The target is a bacterial glycoside hydrolase family 57 N-terminal domain-containing protein.

Target sequence: MSAPLPAKAEEPASARLYGYTFFHLNLCFSSIEEEQRAQVIARCYWPMLALASEHGIPLGIEASGYTLEEIEKRDPAWIAQMRHLIGLGLVEFIGSGYAQLIGPLVPARVTQANLLHGAQVYQRLIGTQPTLALINEQAYSAGLIPLYREAGYRAVLMDWDN

Starting nanobody, numbered sequentially along the chain: EVKLVESGGGLVQPGGSLRLSCAASGSTYIPYVFGWYRQTPGKQRDLVADINKDGSTLYGDSVKGRFTISRDNTKNTVYLQMNSLKPEDTAVYYCYGAEPGKEAYWGQGTQVTVSS

Co-folded model of the target and the binder:
Amino acid sequence: MSAPLPAKAEEPASARLYGYTFFHLNLCFSSIEEEQRAQVIARCYWPMLALASEHGIPLGIEASGYTLEEIEKRDPAWIAQMRHLIGLGLVEFIGSGYAQLIGPLVPARVTQANLLHGAQVYQRLIGTQPTLALINEQAYSAGLIPLYREAGYRAVLMDWDN
Amino acid sequence: EVKLVESGGGLVQPGGSLRLSCAASGSTYIPYVFGWYRQTPGKQRDLVADINKDGSTLYGDSVKGRFTISRDNTKNTVYLQMNSLKPEDTAVYYCYGAEPGKEAYWGQGTQVTVSS
């Protein structure tokens, strides 16, 4: 368990500091074999939701649109539970587009289409467009920021040392 | 064997209303997630609405404000109230259910046609 926050989310007495923990979920662009995806959802992803639902530990979840569709196909109850926890304020969803792209290495129109398709999946599966994005596996470029803003994002998380 | 049985489809004029029902027959099983997808010829199935056992709901963008999903766990039934129907709502509506760790299971579908 990697979520060190106390059971009472966002209510530490008189404190103005928050611990923020998020999980990056990746079924497609990882070492997970396709036949193992259902087991990963059952044995890894369900316990992540249980941190929020049973222990009151707030957390972030990041997933590409593709990964969410792969979860939906195999375990749509997980999607519904995550959506419920987002509605309770116990989970914050972090977007990243439909598929992993090396943004600076593709034309801007490909990045734009990827972000828009991801947004359609997020709207369909969790009922909203996330406002926080993770920029995966990429050197950060100022040219990408307008594309994320056009897709509805207001902030990005970036890897410091990739 | 658990079957999902849809009812309530039909022909209606634009601006009209229909109420779809879907019951699990032959079981006391209560789905964790109950819901509706729809499909027009040549297109993928689109989520219309779903509702989990805790009452949390999700609606497709094109139906928000017009459709309302609800469930009655004592009857193992999900309902879709469809108001202000438009021609673009014409589709086959499929009931579905889901449990943790399992793929969705589906009814056979009921036709909704919105036409003057």

All structures and binding changes here are computed predictions, unconfirmed by measurement.

Trial 1. Binder Y32 rests against target W46 and Q81, S56 lies against target H84, and D54 has no steady partner. Do Y32L, D54E and S56N together raise predicted binding?

Result: They don't; they lower it, and the starting design remains the parent. The variant cannot be placed confidently on the target. Losing the aromatic ring beside W46 may matter, but the three effects cannot be separated.

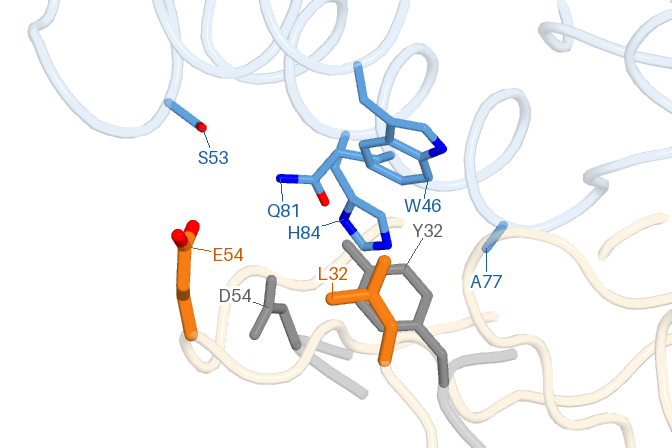
Binder mutations Y32L and D54E near target W46, Q81 and H84, with old side chains gray, new ones orange and target residues blue. Throughout, dashed lines are the polar contacts of just the one model drawn; a bond that most other predictions lack is treated as absent in the text.

Trial 2. Binder V33 sits on target A77 and A80, S56 on target H84, and P100 on target W46. After V33S, S56T and P100E, does predicted binding go down?

Result: Yes, it goes down, so the parent stays. No reliable pose emerges. Two nonpolar side chains become polar, which plausibly suits the target's alanines and tryptophan less well.

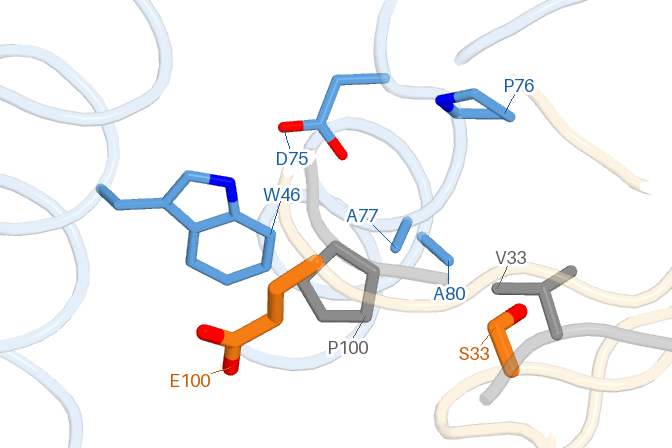
Binder mutations P100E and V33S with target W46, A77 and A80.

Trial 3. Binder Y32 meets target W46 and Q81, L58 leans on target R83, and E99 grazes target D75 and A77. Is predicted binding lost with Y32N, L58W and E99L?

Result: Yes, it declines, and the parent is kept. The variant's placement is uncertain, so removing the tyrosine ring and adding bulk beside R83 are only candidate causes.

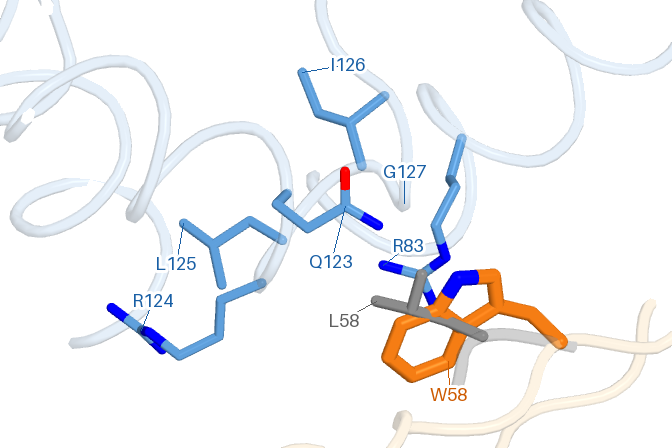
Binder mutation L58W with target R83 and Q123 through G127.

Trial 4. Binder S56 touches target H84, the G101 backbone hydrogen-bonds to target D75, and K102 brushes target R74, D75 and P76. Are S56E, G101Y and K102R together beneficial, detrimental or neutral?

Result: Neutral in the prediction, so the parent stands. Binder Y101 keeps the backbone bond and adds packing against target A42 and W46. However, binder E56 and R102 make only glancing contacts, and Y32 loses its packing on target Q81. Gains and losses may cancel.

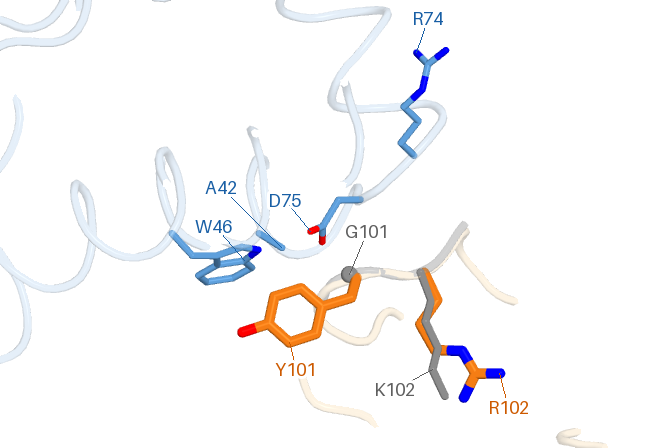
Binder mutations G101Y and K102R with target A42, W46, R74 and D75.

Trial 5. Binder S56 contacts target H84, P100 lies against target W46, and E103 skims target K73, R74 and P76. Do S56A, P100S and E103K raise predicted binding?

Result: They don't; they lower it, and none is kept. No dependable complex is modelled. Serine offers W46 less nonpolar surface than proline does, and lysine brings positive charge toward K73 and R74, so either could contribute.

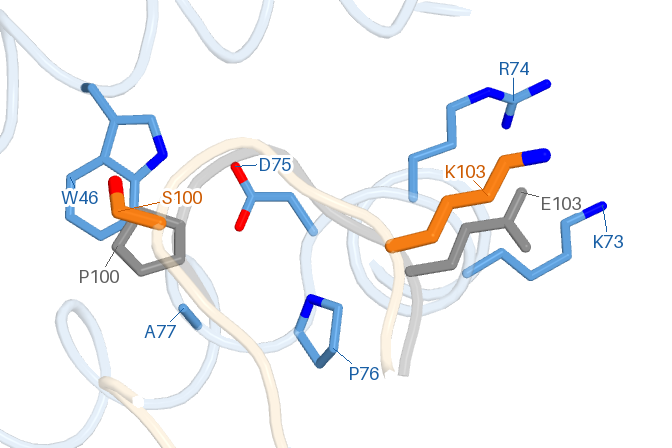
Binder mutations P100S and E103K with target W46, K73, R74 and P76.

Trial 6. Binder N52 lightly touches target Q81 and H84, A98 grazes target P76 and A77, and G101 bonds through its backbone to target D75. After N52E, A98T and G101P, does predicted binding go down?

Result: Yes, sharply, and the parent is unchanged. The variant has no trustworthy pose. Proline is one suspect, because it removes the backbone NH and restricts the loop's shape just where it bonds to D75.

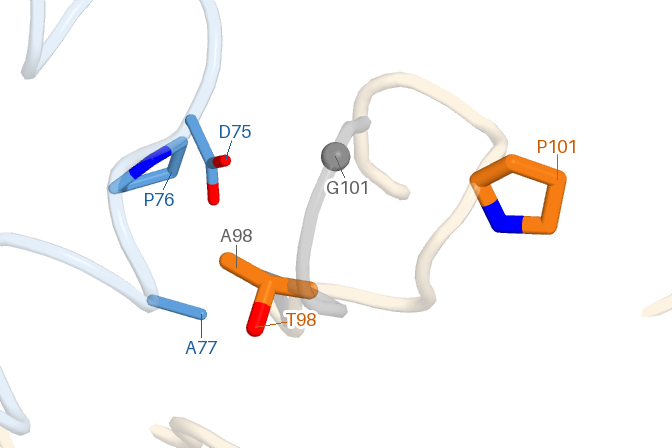
Binder mutations G101P and A98T, laid onto the parent's pose, with target D75, P76 and A77.

Trial 7. Binder L58, in CDR2, packs against target R83. Is predicted binding lost with L58A?

Result: No, a large gain is predicted, and this variant becomes the parent. Binder A58 still meets R83 and also reaches target H84. Binder S56 gains a hydrogen bond to H84, and binder K102 gains a backbone-to-backbone bond with target R74, although binder Y32 loses its packing on target Q81. This single mutation earns the credit. Since contacts change as far away as CDR3, the smaller side chain probably lets the whole nanobody settle better against the target's helices.

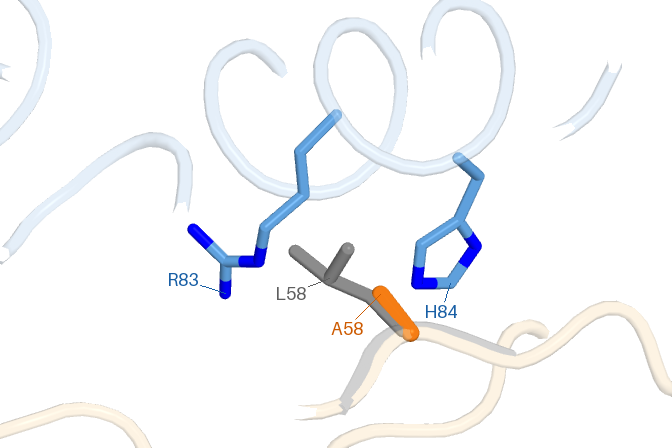
Binder mutation L58A with target R83 and H84, the old binder laid onto the new pose.

Trial 8. Binder V33 covers target A77 and A80, while D50 forms a salt bridge with target R83 and a hydrogen bond to target H84. The binder's G101 backbone bonds to target D75. Are V33I, D50Q and G101K beneficial, detrimental or neutral?

Result: Strongly detrimental in the prediction, so the L58A parent stays. Without a confident placement, contacts cannot identify the cause. Crowding at the two alanines, losing the charge paired with R83 and adding positive charge near target R74 are all possible.

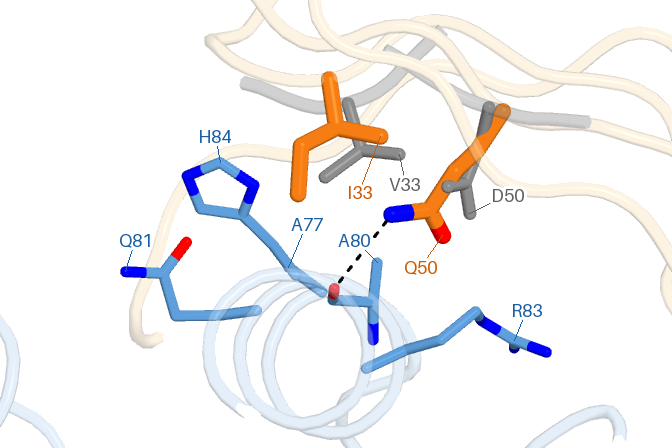
Binder mutations V33I and D50Q with target A77, A80, R83 and H84.

Trial 9. Binder V33 sits on target A77 and A80, and A104 on target P76. Binder N52 hydrogen-bonds to target Q81 and rests on target H84. Do V33A, N52F and A104P raise predicted binding?

Result: They don't; they lower it greatly and are discarded. The pose is unresolved. Alanine may underfill valine's space, phenylalanine may be too bulky against the helix, and proline may distort CDR3.

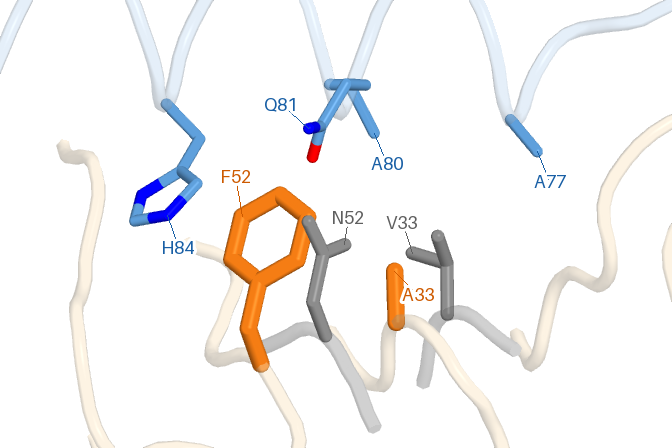
Binder mutations N52F and V33A with target A77, A80, Q81 and H84.

Trial 10. Binder N52 bonds to target Q81 and touches target H84, S56 hydrogen-bonds to that same histidine, and E103 skims target K73, R74 and P76. After N52L, S56G and E103A, does predicted binding go down?

Result: No, it goes up instead, and all three join L58A in the new parent. Binder L52 packs across target A80, Q81 and H84, while binder G56 and A103 make only faint contact. Binder Y32 now hydrogen-bonds to Q81, and the binder's T57 backbone to H84. Leucine may supply a better nonpolar fit while other residues take over the polar bonds, though its effect is not isolated.

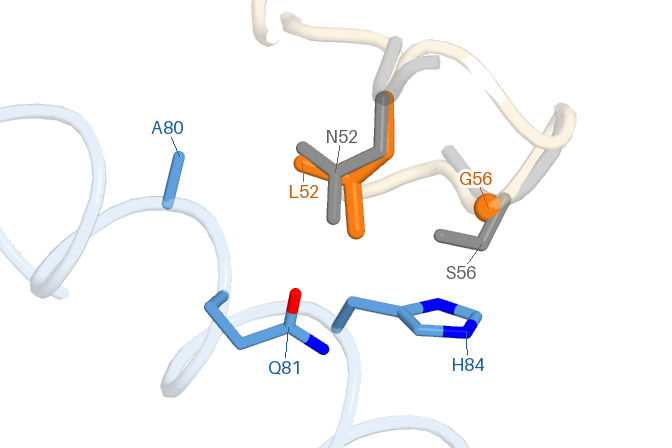
Binder mutations N52L and S56G with target A80, Q81 and H84.

Trial 11. Binder V33 packs against target A77 and A80, A98 against target P76 and A77, and K102 shares a backbone hydrogen bond with target R74. Is predicted binding lost with V33I, A98L and K102N?

Result: Yes, it declines, and the parent is retained. Binder I33 and L98 keep the same partners, but N102 lacks the bond to R74. Binder L52 loses its packing on target A80 and Q81, and binder L47 its backbone bond with target R124, although binder D50 and A58 gain contacts with target H84. The larger side chains may shift the nanobody out of a close fit.

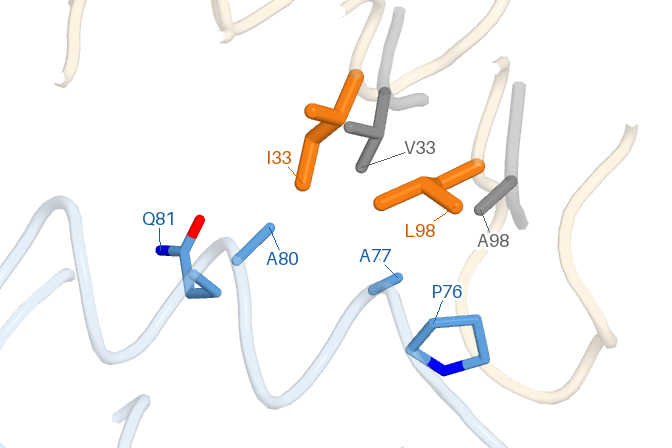
Binder mutations V33I and A98L with target P76, A77, A80 and Q81.

Trial 12. Binder T28, in CDR1, makes no consistent contact with the target. Is T28I beneficial, detrimental or neutral?

Result: Neutral, as computed, and the parent stays. Isoleucine finds no partner either, which probably explains the lack of effect.

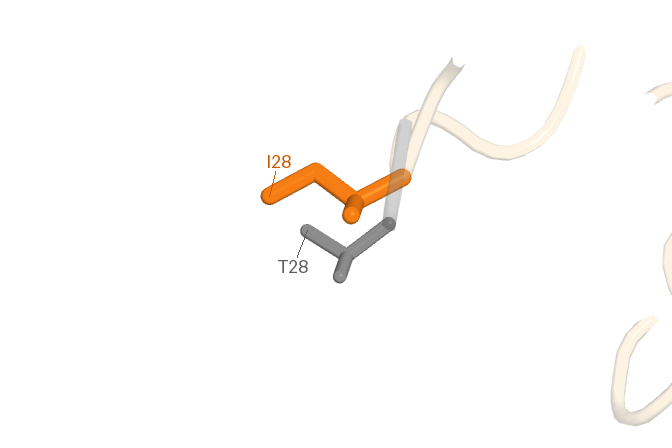
Binder mutation T28I, with no target residue close enough to draw.

Trial 13. Binder P31, also in CDR1, has no stable partner on the target. Does P31I raise predicted binding?

Result: It doesn't; predicted binding is flat, and the parent is unchanged. I31 also stays out of steady contact, so its nonpolar surface apparently goes unused.

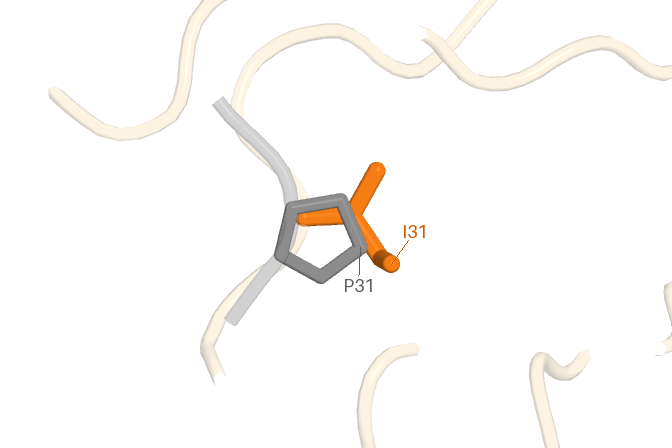
Binder mutation P31I, with no target residue near enough to show.

Trial 14. Binder Y29 and P31 lack steady target contacts, while P100 rests on target W46 and A77. After Y29R, P31I and P100R, does predicted binding go down?

Result: No, it goes up instead, and this variant becomes the parent. Binder R100 packs against W46 but not A77, while binder R29 and I31 have no regular partners. In the binder's framework, Y37 gains a hydrogen bond to the backbone of target R124 as L47 loses one. Arginine can lay its long chain and positive charge against a tryptophan ring, making P100R a plausible contributor. P31I alone is neutral, but an indirect effect of Y29R cannot be excluded.

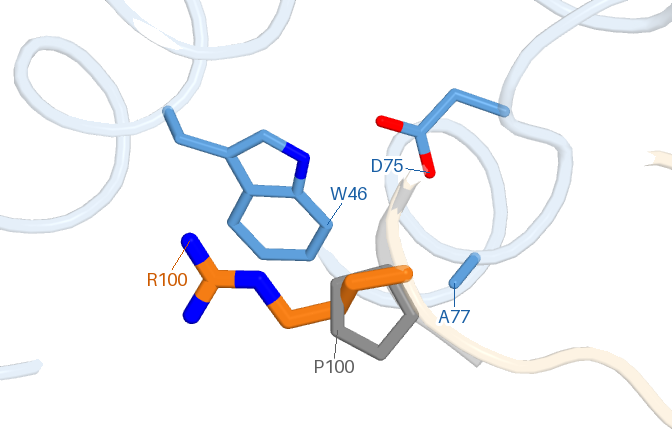
Binder mutation P100R with target W46, D75 and A77.

Trial 15. Binder D50 touches target A80 and forms a salt bridge with target R83. The binder's T57 backbone bonds to target H84, and its A58 lies against R83. Is predicted binding lost with D50F, T57Q and A58N?

Result: No, it is preserved, but with no clear gain the parent stays. Binder F50 packs against A80 and R83, N58 touches and hydrogen-bonds to R83, and Q57 only brushes H84. Binder Y37 loses its bonds to target R83 and R124, and binder Q44 its packing on R124. The salt bridge thus appears replaceable, perhaps because the new contacts compensate.

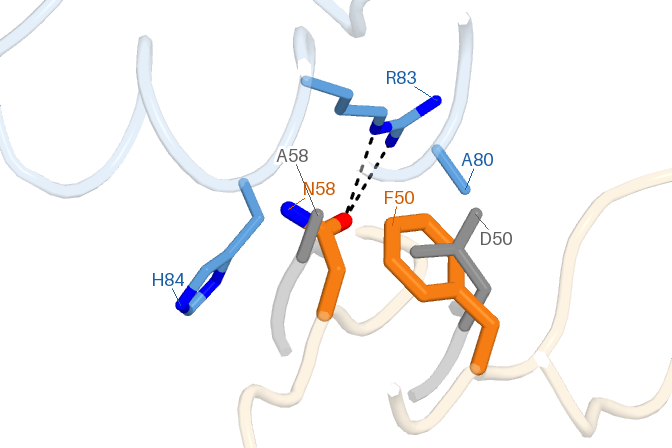
Binder mutations D50F and A58N with target A80, R83 and H84.

Trial 16. Binder G101 holds target D75 through a backbone hydrogen bond. Is G101E beneficial, detrimental or neutral?

Result: Neutral in the prediction, so the parent keeps glycine. Binder E101 retains the bond and adds packing against target A42. As with tyrosine here, the backbone seems to matter more than the added side chain.

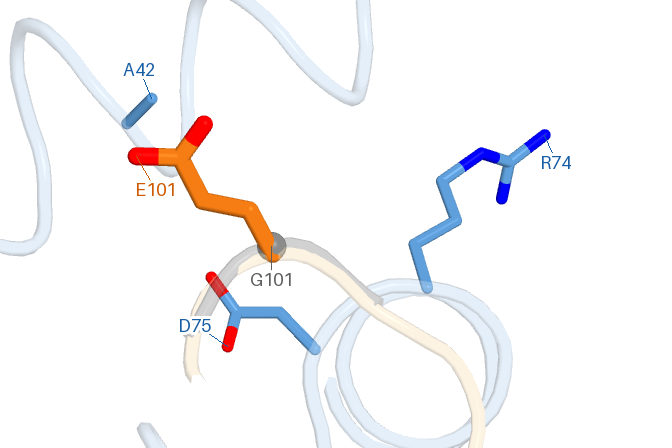
Binder mutation G101E with target A42, R74 and D75.

The best design overall comes from trial 14. It carries Y29R, P31I, N52L, S56G, L58A, P100R and E103A, has a confidently modelled interface, and is predicted to bind far better than the start.

Final sequence: EVKLVESGGGLVQPGGSLRLSCAASGSTRIIYVFGWYRQTPGKQRDLVADILKDGGTAYGDSVKGRFTISRDNTKNTVYLQMNSLKPEDTAVYYCYGAERGKAAYWGQGTQVTVSS

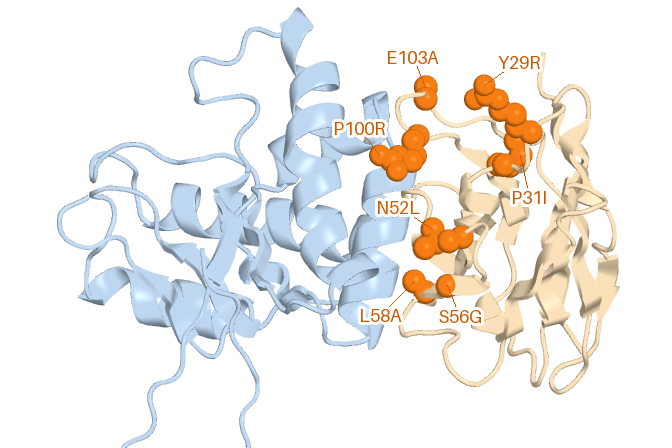
The whole final complex, with the target pale blue, the binder pale orange and side chains that differ from the start as orange spheres.

The predictions favor a binder that fits closely along the mostly helical target stretch from R74 to H84 and also covers target W46. The clearest preference is for a small side chain at binder position 58, facing target R83, where alanine does far better than leucine. Compact binder V33 and A98 suit the patch formed by target P76, A77 and A80. Leucine at binder position 52 spans target A80, Q81 and H84, while binder Y32 and R100 offer aromatic and cationic surfaces to W46. Support for these five residues comes only from combined mutations.

Polar contacts complete the modelled interface. Binder D50, Y37 and Y96 engage target R83, although phenylalanine at 50 is tolerated alongside T57Q and A58N. The binder's backbone at 57, 101 and 102 bonds to target H84, D75 and R74, respectively. Its framework residues Y37, Q44, L47 and D61 extend the interface over target R124, G127 and T128.

The predictions disfavor combinations that enlarge binder positions 58 or 98 substantially, replace V33 or Y32, put glutamate or phenylalanine at 52, put serine or glutamate at 100, or put proline or lysine at 101. They show no benefit from simply adding isoleucine at CDR1 positions that have no steady contact with the target.